The starting design was a 125-residue nanobody directed against a DUF2141 domain-containing protein from Iodidimonas gelatinilytica. All structures and binding outcomes described here were computed, not measured.

Target sequence: MSLFCKVLAMTLMTAVALPATANAGAPIEARIVDLPSDDGNVFIMLCTREAYEKNIRDCMRAKIAPSGRSATHVFEDVAPGEYIIQAIHDANGNGKMDSKWYGKPKEAYGMSTNPEPRIGRPKFDDGVFQHGEEMQTFELVMRGGKRK

Starting design: QVQLQESGGGLVQAGGSLRLSCAASGGTFSIYYMGWFRQAPGKEREFVAASNLRSGRTYYADSVRGRFTISRDNAKNTVYLEMNSLKPEDTAVYYCAATEFDTSTPTTTDLWDFWGQGTQVTVSS

Predicted structure:
Amino acid sequence: MSLFCKVLAMTLMTAVALPATANAGAPIEARIVDLPSDDGNVFIMLCTREAYEKNIRDCMRAKIAPSGRSATHVFEDVAPGEYIIQAIHDANGNGKMDSKWYGKPKEAYGMSTNPEPRIGRPKFDDGVFQHGEEMQTFELVMRGGKRK
Amino acid sequence: QVQLQESGGGLVQAGGSLRLSCAASGGTFSIYYMGWFRQAPGKEREFVAASNLRSGRTYYADSVRGRFTISRDNAKNTVYLEMNSLKPEDTAVYYCAATEFDTSTPTTTDLWDFWGQGTQVTVSS
């Protein structure tokens, strides 16, 4: 009697996929580190070029209460393409999500690829990355703000 | 712009059940989460439950887990709170809330952009 039947039974236990056909993309995890404090909230945006350049309200946006001077967020179901991640620490809890607060570095900020700071609003190409069909993780090192 | 309207509150005996509804209108296109908070007299407003309207993921305060169920009807921009096994300590004004932001921490009031007027739930002993 064949030993092959026992081996086949073990393979069947590993491969039940849920029907996730409604979801077309892989997750992106943003890890925000080196916050000046745990006060207020961190705004995190994941933007295509079009959203970043035309209307940041079209970005995927998150608002996270920090802990341990850090914050983490997972953007689910992100289609393949070009993106930027930006984070802003609104330590006073007074910030509003509009295009103007985005370019005002009174608070700590961070961006995908952690490029060197420049004067004025960061360009999409300063932080651009490609997203494919696999999960990605980005660590954004926050800069600026008043340190405690 | 976004307006939230609660309904379904009332008076109920301990051990009983109620179903709350919250309908969103007026610029609801970008709402990411809807949820429920409550405030008992003399207390701070506290988190009860939330639903991620995109994924369907739900969150519950420990005090209501297993007794309350949040559900959604995205076509109507409406969430429901099914409250079972009600206790006198569940007596509060229940507020519907909504936010345009994704979050991993839906339990704090400052994450929520829009609030309803509230509906009274009273549980008699």

Residues are numbered sequentially along each chain, not by an antibody scheme. The binder sat with CDR3 along a target strand, its D102 forming backbone-to-backbone hydrogen bonds with target R61 and K63. Binder F101 lay against target F43, R61, A62, K63 and M97, while binder E100 formed a salt bridge with target R57. Binder T103, D110 and L111 also engaged target K63.

## Design 1: position 55

According to the structural model, S to H at position 55 left binding about the same. In CDR2, the serine had made no steady contact, and although the pose shifted, the histidine only grazed target E76 and D77. The starting design was retained.

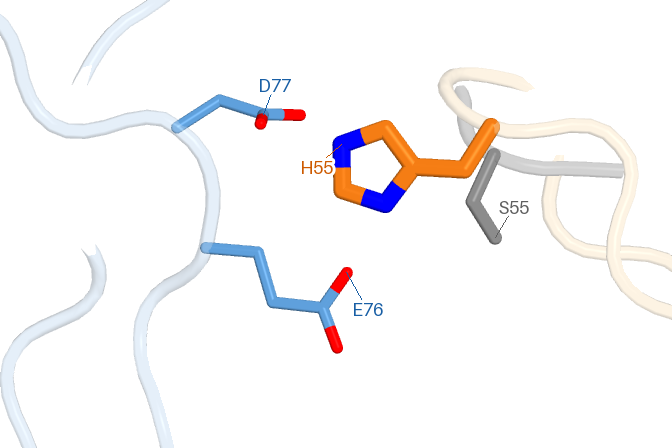
S to H at position 55 near target E76 and D77, with the old side chain gray, the new one orange and target residues blue. The close-ups each come from a single predicted structure, whose polar contacts are dashed; the text counts only contacts that most of the models share.

## Design 2: positions 32, 102 and 103

Given Y to N at position 32, D to E at position 102 and T to L at position 103, predicted binding rose. Position 32, in CDR1, made no steady contact before or after. E102 preserved the backbone pairing and a hydrogen bond to target H73, and now reached target F75. L103 gave up threonine's hydrogen bond to the target K63 backbone.

The pose shifted and CDR2 engaged: binder R54 met target M60 and the E76 backbone, and binder R57 formed a salt bridge with target E76. No substitution could be credited alone, and all three were carried forward.

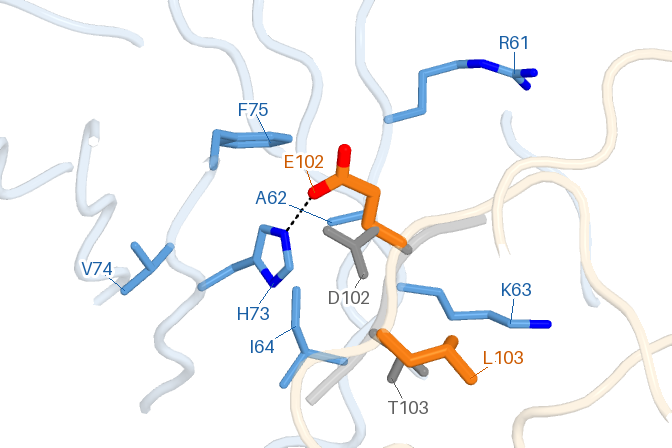
D to E at position 102 and T to L at position 103, beside target R61 through I64 and H73 through F75.

## Design 3: position 101

Following F to E at position 101, the binder was predicted to bind far more weakly than the best design so far. The ring had rested against target F43, R61, A62 and K63, and the variant could not be placed reliably. Despite its basic residues, this patch probably needed nonpolar packing more than an opposing charge.

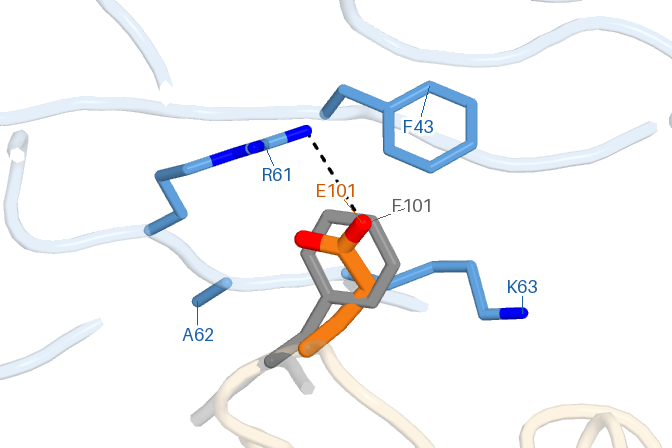
F to E at position 101, with target F43, R61, A62 and K63.

## Design 4: position 113

The D to Q change at position 113 seemed to hurt predicted binding badly. This CDR3 aspartate had formed a salt bridge with target K63, which a neutral amide cannot reproduce. That loss may explain why no dependable binding arrangement emerged.

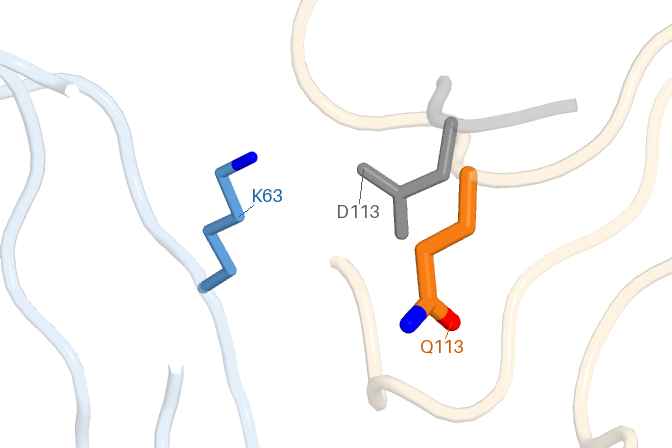
D to Q at position 113, with target K63.

## Design 5: position 104

Following S to T at position 104, the modelled complex was far less stable. The CDR3 serine had fitted against target I64 and hydrogen-bonded to the target's T72 backbone and H73. Threonine retains a hydroxyl, but its extra methyl may have crowded the site, although the variant's placement was too uncertain to confirm this.

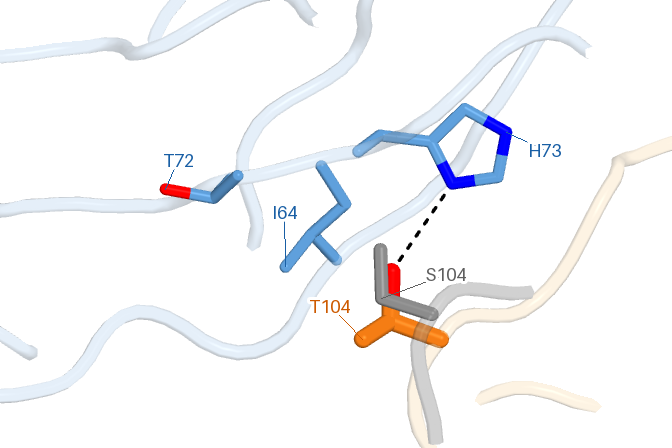
S to T at position 104, with target I64, T72 and H73.

## Design 6: position 101

Following F to W at position 101, predicted binding was sharply reduced, and no clear pose remained. Aromatic character alone was apparently insufficient: the larger indole may not have fitted where phenylalanine met target F43 and R61 through K63.

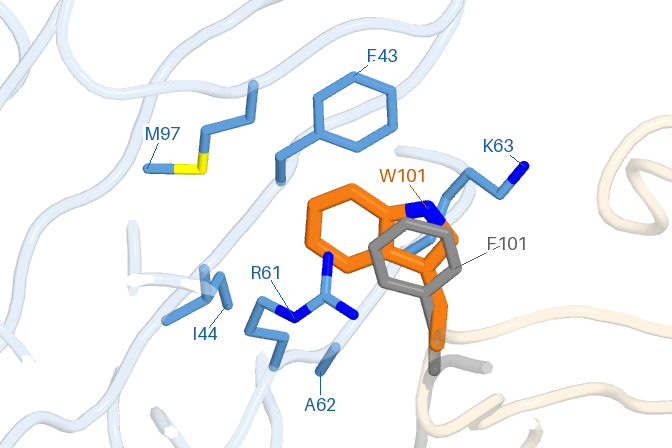
F to W at position 101, with target F43, I44, R61 through K63 and M97.

## Design 7: positions 54, 101 and 104

According to the model, combining R to Y at position 54, F to M at position 101 and S to N at position 104 greatly decreased binding. R54 had touched target M60 and hydrogen-bonded to the target backbone at E76 and D77, while F101 and S104 had seated CDR3. With no trustworthy pose, the loss could not be apportioned among them.

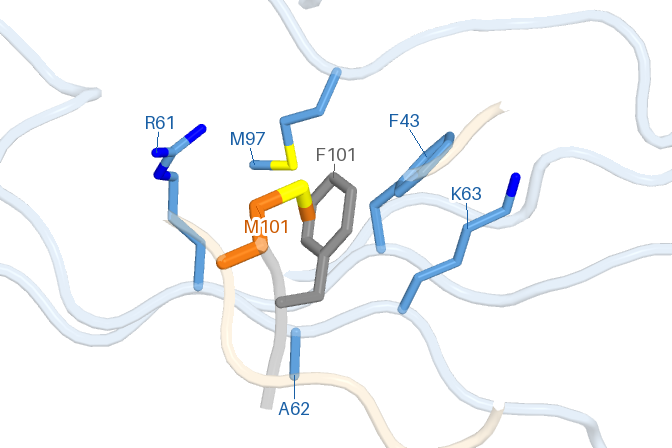
F to M at position 101, with target F43, R61 through K63 and M97.

## Design 8: position 30

Given S to F at position 30, predicted binding dropped. The CDR1 serine had brushed target R57 and R61, whereas phenylalanine brushed only the former, and binder E102 lost contact with target F75. These small changes did not clearly explain the decline.

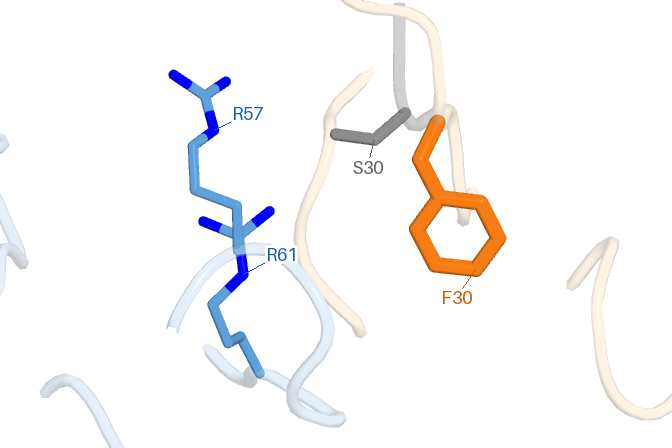
S to F at position 30, with target R57 and R61.

## Design 9: position 55

Following S to H at position 55, now made in design 2, the binder was predicted to bind more strongly. Serine had contacted only target D77; histidine lay against both E76 and D77, and binder R57 gained a salt bridge with target D77. Unlike in design 1, CDR2 was already engaged, which probably let the larger side chain contribute. The substitution was carried forward.

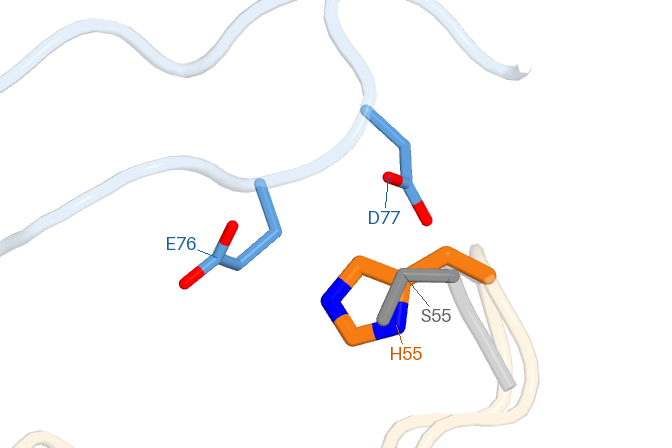
S to H at position 55, with target E76 and D77.

## Design 10: position 106

The P to V change at position 106 appeared to hurt severely in the model, leaving the binder's placement unresolved. Proline had made no steady target contact, so contacts offered no explanation. Its rigid ring may have helped shape CDR3.

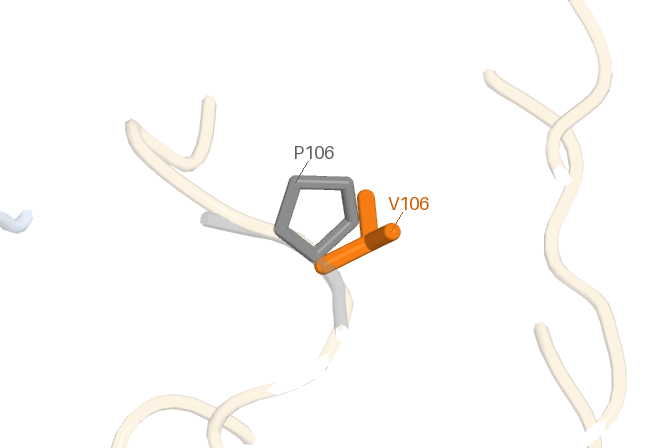
P to V at position 106, with no target residue close enough to draw.

## Design 11: position 55

Following H to R at position 55, the complex was predicted to be much less stable. Arginine still lay against target E76 and formed a salt bridge with D77, but binder R54 lost its hold on target M60, E76 and D77. The new charge pair apparently cost more in neighboring contacts than it supplied.

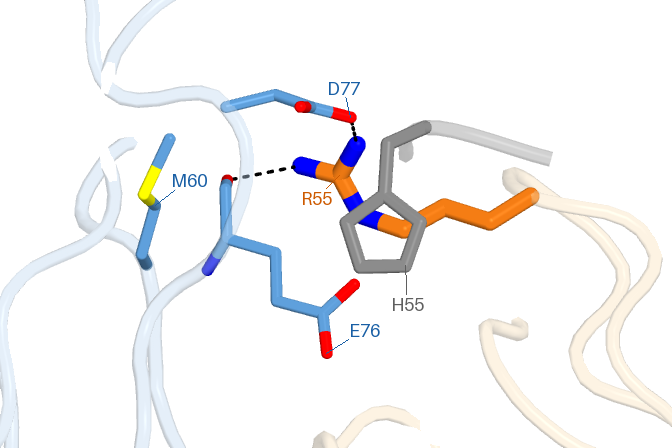
H to R at position 55, with target M60, E76 and D77.

## Design 12: position 100

Following E to K at position 100, computed binding was greatly reduced, with no convincing pose. The glutamate had formed salt bridges with target R57 and R61, so lysine probably replaced attraction with repulsion.

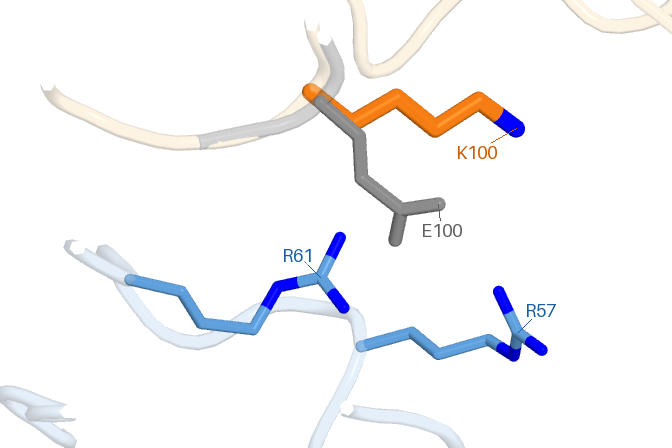
E to K at position 100, with target R57 and R61.

## Design 13: position 33

According to the structural model, Y to E at position 33 increased binding. Neither residue at this CDR1 position touched the target steadily, and binder E102 lost its packing against target F75, so contacts did not explain the gain. Longer-range attraction to the target's basic residues was one possibility. This became the best design so far.

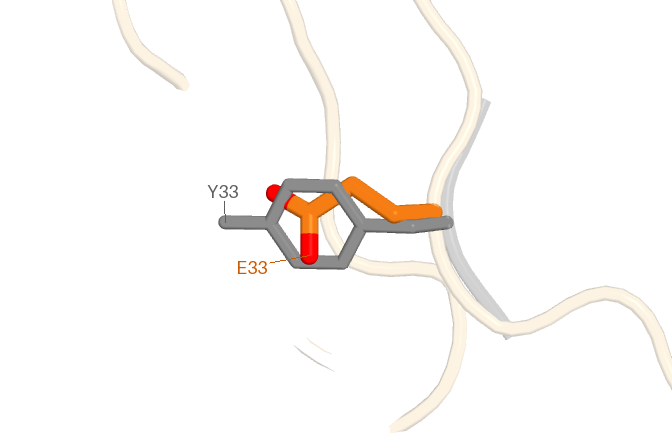
Y to E at position 33, with no target residue close enough to draw.

## Design 14: positions 101, 102 and 111

Given F to K at position 101, E to D at position 102 and L to K at position 111, predicted binding fell steeply, and the binder had no reliable placement. All three original residues had contacted target K63. Replacing two nonpolar side chains with lysines beside a basic strand was plausibly unfavorable, but individual effects could not be separated.

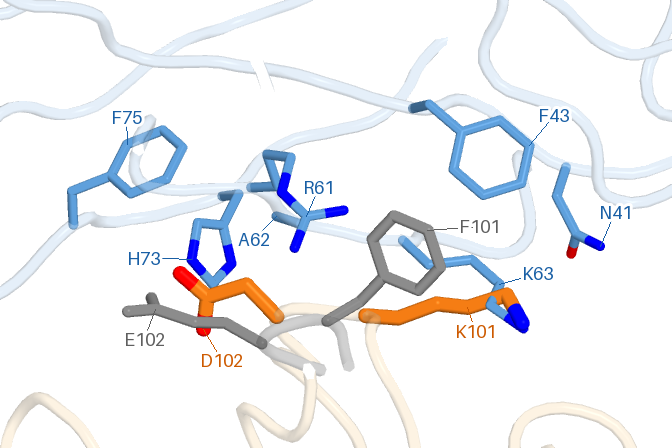
E to D at position 102 and F to K at position 101, laid onto the earlier design's pose, with target N41, F43, R61 through K63, H73 and F75.

## Design 15: position 111

Following L to G at position 111, the binder was expected to bind more weakly. Glycine kept the backbone hydrogen bond to target K63 but lost leucine's packing against it, suggesting that nonpolar contact with the lysine mattered.

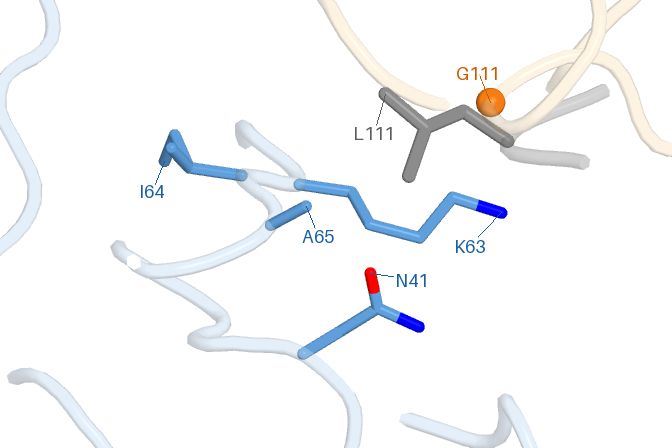
L to G at position 111, with target N41, K63, I64 and A65.

## Design 16: position 103

The L to Q change at position 103 seemed to hurt modelled binding greatly. Leucine had rested against target K63, whereas polar glutamine only skimmed K63, I64 and H73. Binder E100 and S104 lost their packing against target R61 and I64, respectively, and binder L111 lost its backbone hydrogen bond, suggesting a wider loosening of CDR3.

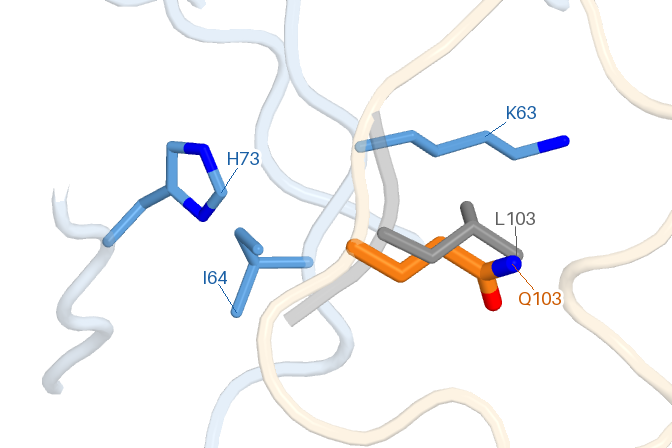
L to Q at position 103, with target K63, I64 and H73.

## The final design and what the predictions favored

Design 13 was best overall, with far better predicted binding than the start. It carried the substituted residues N32, E33, H55, E102 and L103.

Final sequence: QVQLQESGGGLVQAGGSLRLSCAASGGTFSINEMGWFRQAPGKEREFVAASNLRHGRTYYADSVRGRFTISRDNAKNTVYLEMNSLKPEDTAVYYCAATEFELSTPTTTDLWDFWGQGTQVTVSS

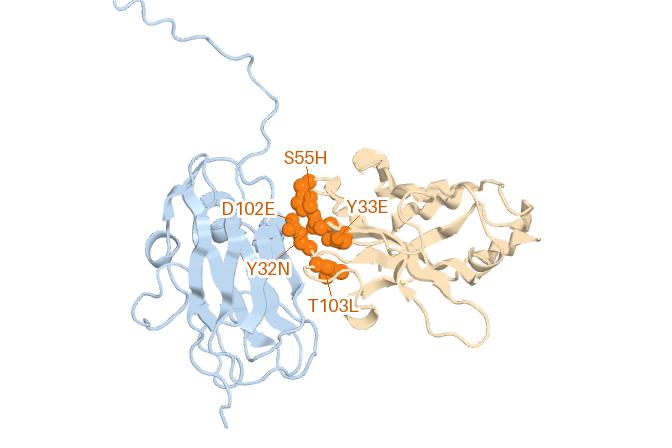
The final complex, with the target pale blue, the binder pale orange and side chains that differ from the start as orange spheres.

The predictions favored a CDR3 paired through the backbone of position 102 with the target strand from R61 to K63. Around that pairing, they favored acidic side chains at binder positions 100 and 113, phenylalanine at 101, nonpolar leucines at 103 and 111, a small serine at 104 and proline at 106. In CDR2, binder R54, H55 and R57 formed a second contact area around target E76 and D77. Glutamate at binder position 33 helped without steady contact.

The predictions argued against reversing the charge at 100, neutralizing 113, enlarging 30, 101 or 104, making 101 or 103 polar, and removing the side chain at 111. They also disfavored arginine at 55, where a new salt bridge came with the loss of binder R54's contacts.